# Side-chain swaps in a nanobody against a coral glutathione S-transferase-like protein

Target, glutathione S-transferase-like isoform X1 from Scleractinia (possibly a single domain): MIVDSTHDLRAKLIRIRFESDPDKKENLIKDFYDNELPARLGGYKAVLKDKDFLVGDKLTYADIALFELLNSFLADGEPVVPKELEKFPLLVEYYKRVLSVPQINDWVVNRDKCSLFP

Starting binder, a 117-residue nanobody: QVQLQESGGGLVQPGGSLRLSCAASGSLDNVEFVGWYRQAPGKQREPVAISLDEDELLYAEPVKGRFTISRDNAQNKVYLQMNSLKPEDTAVYYCWLLRYHSPFDSWGQGTQVTVSS

A model of the two together, with the target as the first chain:
């Protein structure tokens, strides 16, 4: 569920990147950030609720999938929360919690800092 | 972590062809997305061609009909066949992939393609 949901969002962003009609592309971007992304983030917040991780108290592949999505907005350590995440402070705290896992932190610190997502 | 290494770039005249190759250090069997980006001098890195799945290939409008992405899972390689090259195709070309159940994409170091008279 979470893995499939984040995959769907990533595929949609890639399709939007490849839209050649600039007016249609602008509308698709607006609809994604104004409607689809907040709705999906609301669902992820509802699944997370009071837990440290999505399944329970340990990291799973569901957390890795959601972390990857959030990382596209929060990467590079800028403390300013993007507009898209202003309504979801629990997801920002969750992102930081997953980032603090040593294997994930080591990987993030040592990789190239390029983002695929608009 | 999957390591990616591009090859096949070089200097070519307009109208020429090049075939870029991307060697992956691991299996392509669980790759979610794989593709090619490019970055021209003074411009942002932009997508060129991406395989979303076996049957869905996306091409940026300037390269549509001229470039073809493909892959060889047995050799863990991804290719970009570039035909009818134009000076506007001059850029560093990067291989890119995202694996299922991985938090992070992978990028190659890039290969220079120069299309010049």
């Amino acid at each position: 569920m979470i893995v499939d949901s984040t995959h769907d969002l990533r595929a949609k962003l890639i399709r939007i990147r490849f839209e050649s009609d600039p007016d249609k592309k602008e509308n698709l971007i607006k609809d994604f950030y104004d409607n689809e992304l907040p709705a999906r983030l609301g669902g992820y917040k509802a699944v997370l609720k009071d837990k440290d991780f999505l399944v329970g108290d340990k990291l799973t592949y569901a957390d890795i999938a959601l972390f990857e999505l959030l990382n596209s907005f929060l990467a590079d350590g800028e403390p300013v929360v993007p507009k898209e995440l202003e309504k979801f402070p629990l997801l920002v705290e969750y992102y930081k919690r997953v980032l603090s896992v040593p294997q994930i932190n080591d990987w993030v610190v040592n990789r190239d800092k390029c983002s695929l997502f608009p | 972590q999957v390591q990616l290494q591009e090859s096949g770039g070089g200097l070519v005249q307009p109208g020429g062809s090049l075939r870029l190759s991307c060697a992956a250090s691991g299996s392509l069997d669980n790759v979610e997305f794989v593709g090619w980006y490019r970055q021209a001098p003074g411009k942002q890195r932009e997508p060129v061609a991406i395989s979303l799945d076996e049957d869905e290939l996306l091409y940026a409008e300037p390269v549509k009909g001229r470039f073809t992405i493909s892959r060889d899972n047995a050799q863990n390689k991804v290719y970009l066949q570039m035909n009818s090259l134009k000076p506007e195709d001059t850029a560093v070309y990067y291989c890119w992939l995202l694996r299922y159940h991985s938090p992070f994409d992978s990028w190659g170091q890039g290969t220079q393609v120069t299309v010049s008279s």

The site is largely helical. The binder's CDR1 and CDR2 loops lie along the target helix running from H7 to F18, while CDR3 reaches target Y61, I64, I104 and W107. Binder framework residues add contacts, including some with the target's C-terminal tail at C114 and L116. Numbering is sequential along each chain and follows no antibody scheme.

All structures and binding outcomes here are computed, and none is measured. Each mutant is built on the best design so far and compared with it.

## L98K

In the L98K mutant, predicted recognition of the target is better. The original CDR3 leucine only grazes target R10. Lysine lies against target E68 and forms a salt bridge with it, which appears to outweigh having a positive charge near R10. Binder P103 also gains contact with target W107. The swap is carried forward.

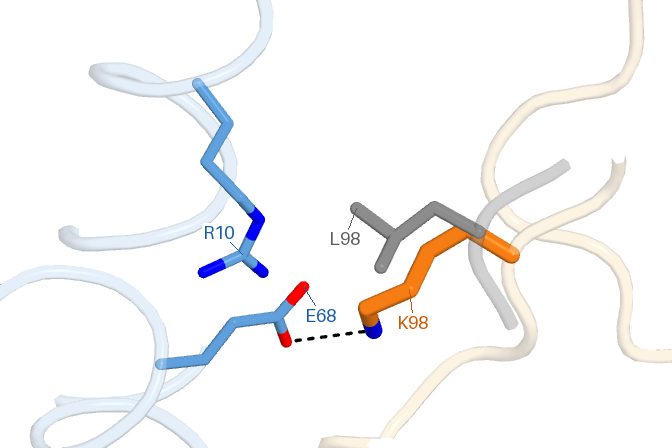
L98K is shown with target R10 and E68, with the old side chain in gray, the new one in orange and target residues in blue. Dashes in these pictures mark polar contacts in a single prediction; the description keeps to bonds found in a majority of the models.

## Y59F + P103I

Modelled binding by Y59F + P103I surpasses that of the best design so far. In CDR2, residue 59 makes only marginal contact with target F18, with or without its hydroxyl. In CDR3, isoleucine keeps the proline's contacts with target I64 and W107, adds target I104, and forms a backbone hydrogen bond to that tryptophan.

A branched hydrocarbon suits this nonpolar patch, so P103I is the likelier contributor, although this mutant cannot separate the two swaps. Both are kept.

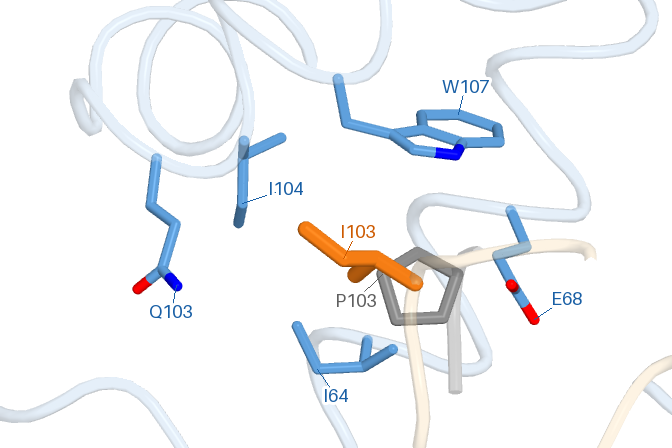
P103I is shown with target I64, E68, Q103, I104 and W107.

## F104G

F104G is predicted to improve binding. The CDR3 phenylalanine rests on target W107. Glycine gives up that contact, and its backbone forms a hydrogen bond to target E68. Binder E32 is no longer close to the like charge of E68, while binder H101 loses contact with target V3.

Glycine's small size and conformational freedom probably let the loop settle against E68, which seems to be worth more than the aromatic contact. The swap is retained.

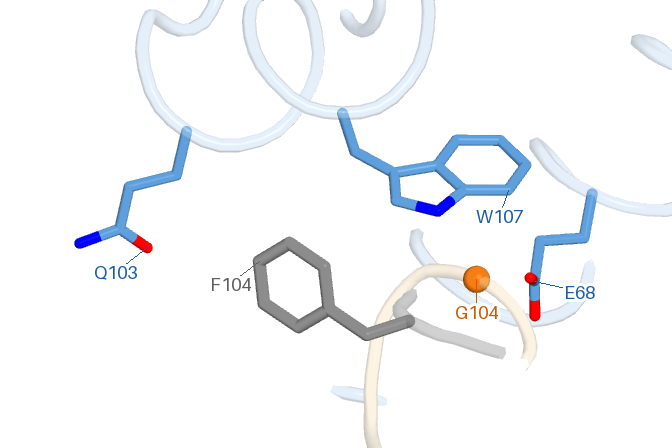
F104G is shown with target E68, Q103 and W107.

## K98L

In the K98L mutant, which restores the original CDR3 residue, computed recognition is poorer. Leucine touches target C114 but cannot replace the salt bridge to target E68. The framework also loosens from the tail: binder Y37 leaves target L116, and binder R45 loses both its salt bridge to target D112 and its contact with C114. Lysine is thus preferred in two backgrounds, and it stays.

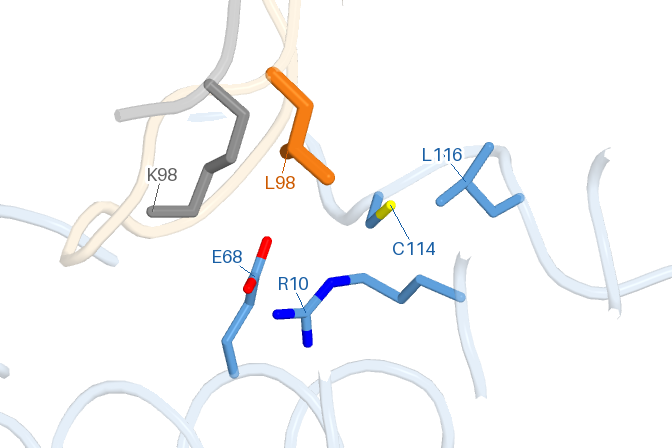
K98L is shown with target R10, E68, C114 and L116.

## E32L

Predicted binding by E32L resembles that of the best design so far. The CDR1 glutamate lies against target H7 and hydrogen-bonds to it, whereas leucine keeps only the packing. Binder Y100 gains a hydrogen bond to target D4 and now bonds to H7 through backbone, and binder D105 pairs with target R10. Binder F33 and W96 lose contact with target H7 and L116, respectively.

These changes may offset one another, and the glutamate's hydrogen bond appears dispensable. E32 is left in place.

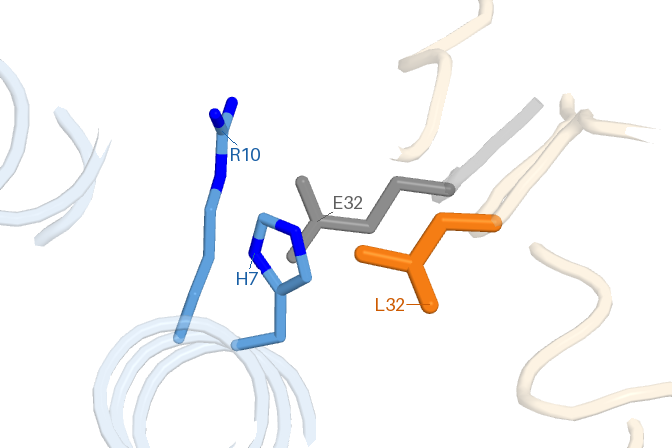
E32L is shown with target H7 and R10.

## G104S

G104S impairs binding in the model. Serine at this CDR3 position touches target W107, but the backbone hydrogen bond to target E68 disappears, as does the bond from binder Y100 to target H7. Added packing by binder K98 on E68 and by binder H101 on target V3 does not compensate. Even a small side chain seems to disturb the arrangement that glycine allows, so G104 remains.

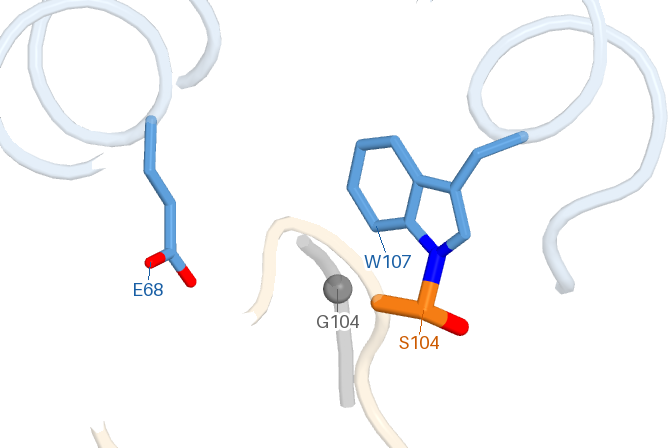
G104S is shown with target E68 and W107.

## F33S

In the F33S mutant, recognition is expected to be poorer. The CDR1 phenylalanine covers target H7, R10, A11 and I14, which span successive turns of one helix. Serine scarcely reaches I14 and leaves the rest. The likely cost is the loss of a broad nonpolar contact that a short polar group cannot supply. The swap is discarded.

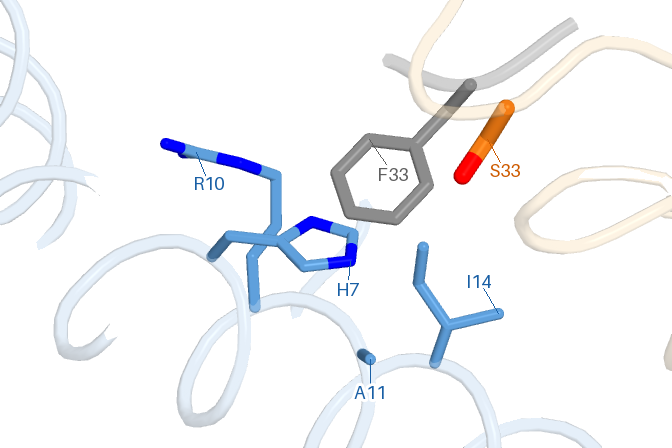
F33S is shown with target H7, R10, A11 and I14.

## H101Y + G104H

Computed binding by H101Y + G104H trails that of the best design so far. Within CDR3, tyrosine keeps residue 101 on target Y61 and extends to target V3. Histidine at 104 meets target R111 and forfeits the backbone bond to target E68, although binder K98 gains packing on that glutamate. Binder Y37 and R45 lose their contacts with target L116, D112 and C114.

The result fits a preference for glycine at 104, but leaves the effect of H101Y unresolved. Neither swap is kept.

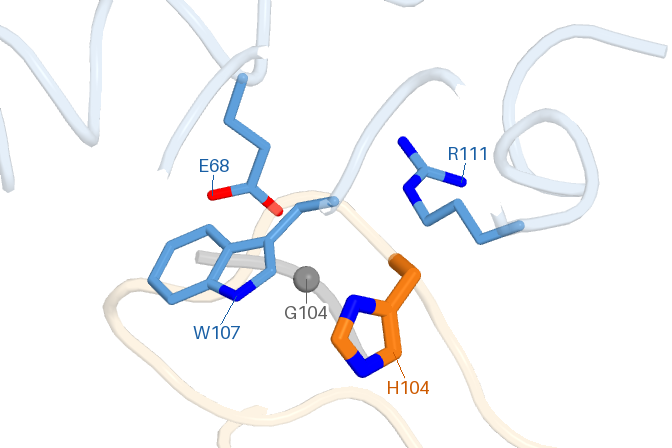
G104H is shown with target E68, W107 and R111.

## I103P

The CDR3 reversion I103P is predicted to weaken binding. In the best design so far, isoleucine sits among target I64, F67, E68, I104 and W107. Proline keeps F67 and W107 and picks up target V108, but loses I64, E68 and I104. Binder Y100 also loses its hydrogen bond to target H7.

This single swap supports a role for isoleucine in the earlier Y59F + P103I gain, probably because it fills the patch better than the compact proline ring. I103 stays.

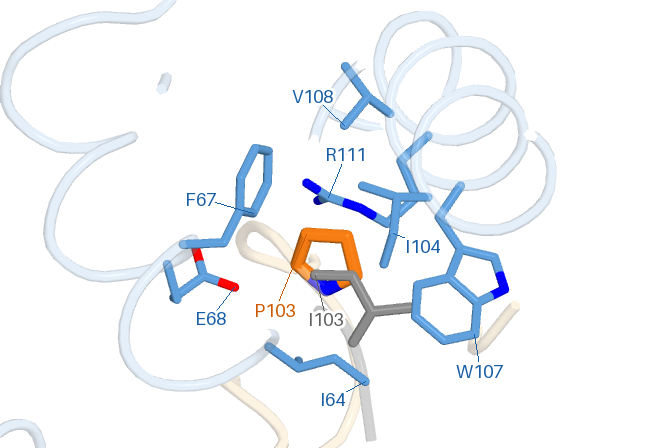
I103P is shown with target I64, F67, E68, I104, W107, V108 and R111.

## S102G + G104R

In the S102G + G104R mutant, modelled recognition is poorer. CDR3 residue 102 is peripheral: serine brushes target I64 and E68, and glycine brushes only E68. Arginine at 104 lies on target W107 and forms no salt bridge with E68 to replace the lost backbone bond. Binder I103 also leaves E68, and binder Y100 loses its bond to target H7, while the binder's own W107 gains one to target D112.

Replacing G104 is the more plausible cause, though the pair is not separated. Both swaps are dropped.

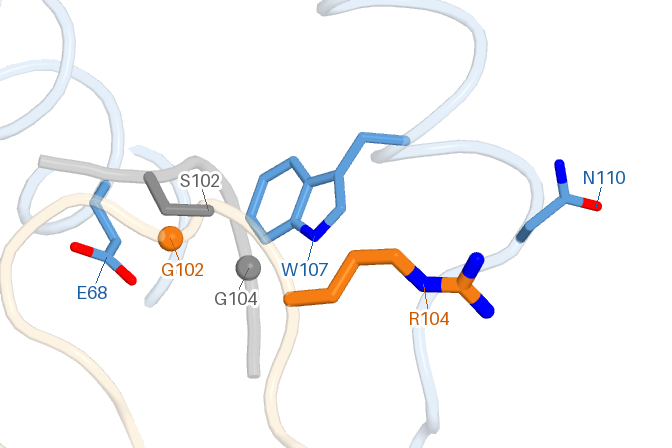
G104R and S102G are shown with target E68, W107 and N110.

## G104D

Predicted binding by G104D falls short of that of the best design so far. Aspartate at this CDR3 position both packs against target W107 and hydrogen-bonds to it, and binder H101 regains target V3. As with serine, however, the backbone bond to target E68 and the bond from binder Y100 to target H7 are lost.

A negative charge may be unwelcome near E68, but neutral serine also fares worse, which points to the presence of a side chain as the shared problem. Glycine is retained.

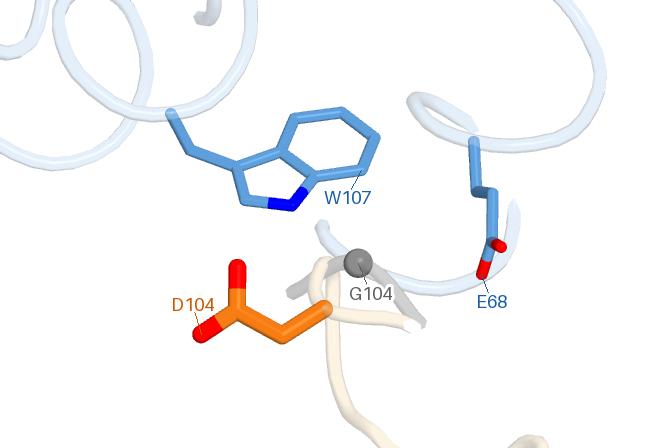
G104D is shown with target E68 and W107.

## L52F + S102T

L52F + S102T improves computed binding. In CDR2, leucine contacts target I14 and R15, whereas phenylalanine contacts target A11 and R15. Neighboring binder D53 gains a hydrogen bond to target H7 as binder Y100 loses one. In CDR3, threonine stays as marginal to target I64 and E68 as serine.

A flat ring may fit well over the small alanine and alongside the arginine, but neither swap is tested alone. Both are carried forward.

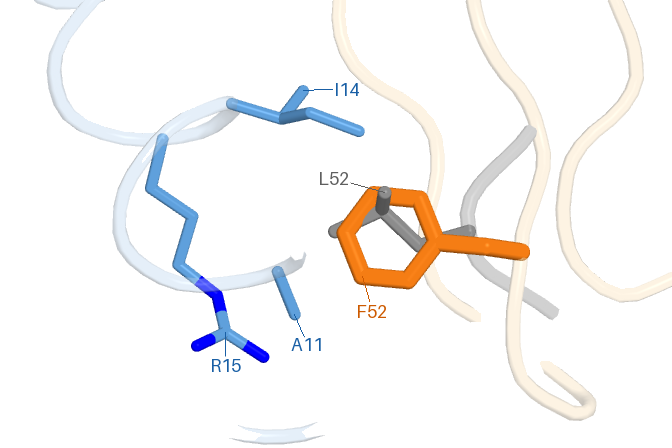
L52F is shown with target A11, I14 and R15.

## F33Q + G104K

In the F33Q + G104K mutant, predicted recognition is much poorer. The CDR1 phenylalanine now bridges target H7, R10, A11 and I14 on the helix and F117 in the tail, while glutamine only skims R10 and I14. In CDR3, lysine rests on target W107, and the backbone bond to target E68 is lost. Binder Y37 loses its contact with target S115 and its hydrogen bond to the L116 backbone, and binder I50 leaves L116.

Binder F52 and Y100 gain some contact with the helix, but not enough to compensate. Both positions have proved sensitive to single swaps, so both changes probably contribute. Neither is adopted.

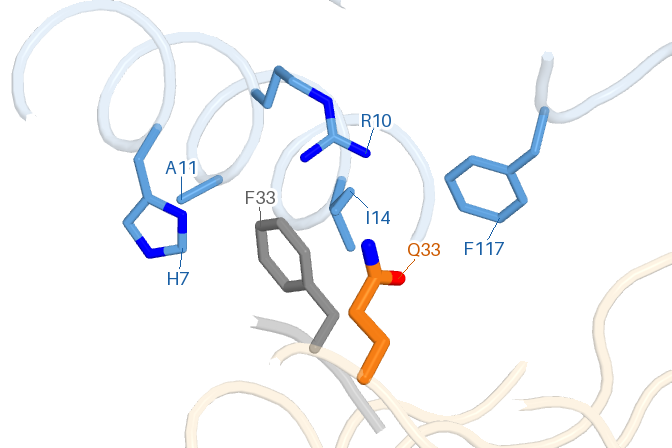
F33Q is shown with target H7, R10, A11, I14 and F117.

## L58T

Modelled binding by L58T is comparable to that of the best design so far. The CDR2 leucine contacts target I14, R15 and F18, and the shorter threonine keeps only F18. Other binder residues appear to fill in: F52 reaches I14, D53 forms a salt bridge with R15, and Y100 hydrogen-bonds to target H7. With no clear gain, L58 stays.

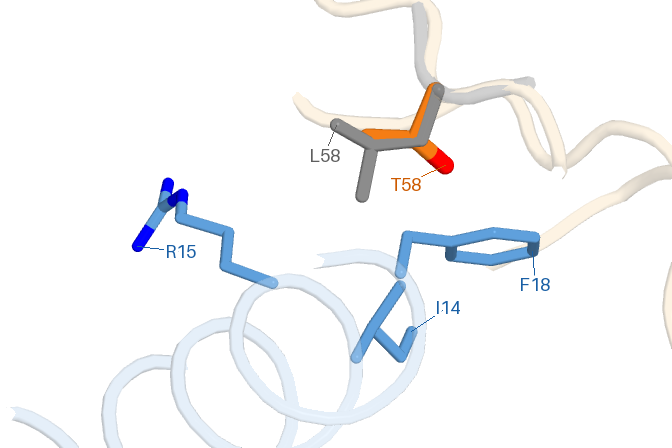
L58T is shown with target I14, R15 and F18.

## D53Y + E56Q

D53Y + E56Q is predicted to impair binding severely. The swaps remove two negative charges from CDR2. Tyrosine at 53 still lies against target H7, but its hydrogen bond goes to target D8 instead. Glutamine at 56 offers target R15 only a hydrogen bond, in place of the glutamate's packing and salt bridge. Binder Y100 gains contact with H7, while binder Y37, I50 and W107 lose contacts with target S115 or L116.

Lost charge pairing with R15 and a looser hold on the tail are plausible causes, but the effect cannot be assigned to either swap. Both are discarded.

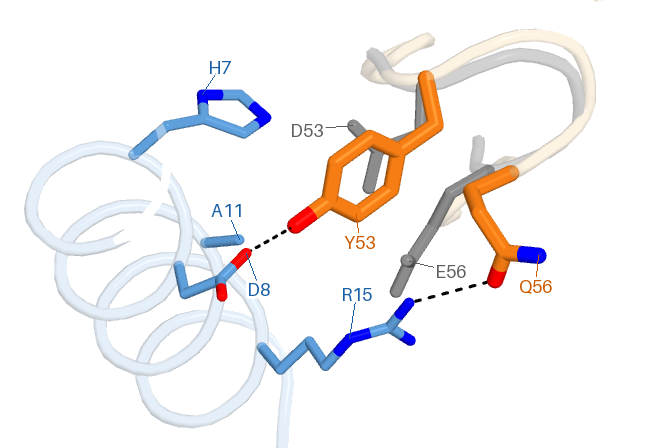
D53Y and E56Q are shown with target H7, D8, A11 and R15.

## T102Y + D105H

In the T102Y + D105H mutant, computed recognition is essentially unchanged. In CDR3, tyrosine reaches target W107, whereas threonine only grazes target I64 and E68. Histidine at 105 trades a hydrogen bond to target S115 for one to the L116 backbone, and lies against target L116 and P118. Binder Y37 and W96 also pick up P118, and binder K98 gains packing on E68, but Y37 loses S115 and L116.

The tail seems to be held differently but no more effectively. The swaps are not carried forward.

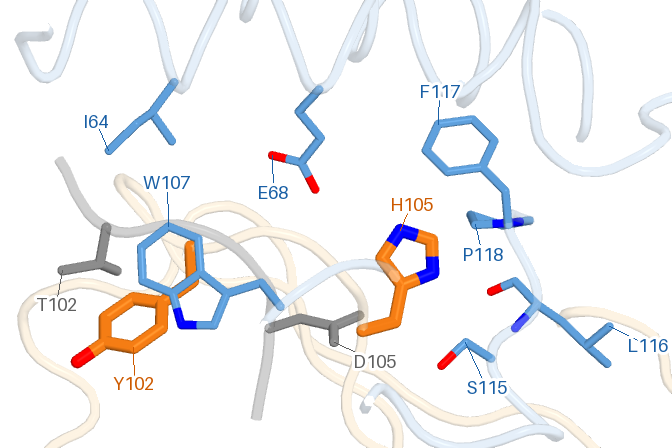
D105H and T102Y are shown with target I64, E68, W107, S115, L116, F117 and P118.

## The final design

The best design overall carries L52F + Y59F + L98K + S102T + P103I + F104G. Its predicted binding is far better than that of the starting nanobody, and its interface is modelled with confidence.

Final sequence: QVQLQESGGGLVQPGGSLRLSCAASGSLDNVEFVGWYRQAPGKQREPVAISFDEDELLFAEPVKGRFTISRDNAQNKVYLQMNSLKPEDTAVYYCWLKRYHTIGDSWGQGTQVTVSS

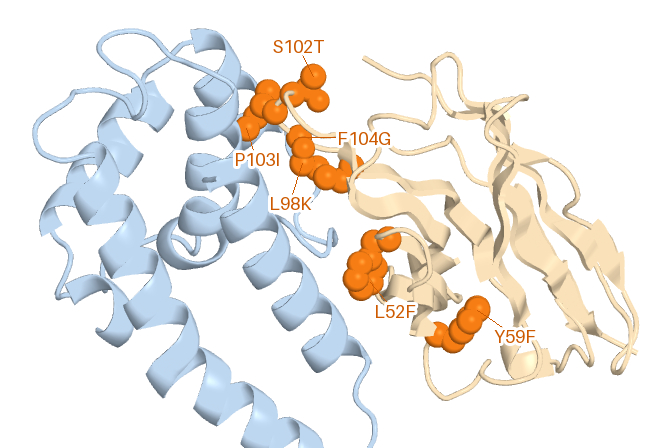
The whole final complex is shown with the target in pale blue, the binder in pale orange and the side chains that differ from the start as orange spheres.

## What the target wants from a binder

In CDR3, the predictions favor lysine at 98 to pair with target E68, and a branched nonpolar residue, isoleucine, at 103 to fill the patch formed by target I64, F67, I104 and W107. They favor glycine at 104, whose backbone also binds E68. Every side chain tried there, whether alone or with a second swap, lacks that bond and belongs to a design with poorer predicted binding.

Along the target helix from H7 to F18, the predictions favor a large aromatic residue at binder position 33. On evidence from paired swaps only, they also favor phenylalanine at 52 and keeping the acidic D53 and E56, which face target H7 and R15. Binder framework residues Y37 and R45 hold the target's tail. They are never swapped, but several poorer mutants lose their contacts. Binder positions 32 and 58 tolerate the swaps tried, as do 102 and 105 together.

The changes that the predictions disfavor are leucine at 98, proline at 103, any side chain at 104, a smaller polar residue at 33, and removing the negative charges at 53 and 56 together.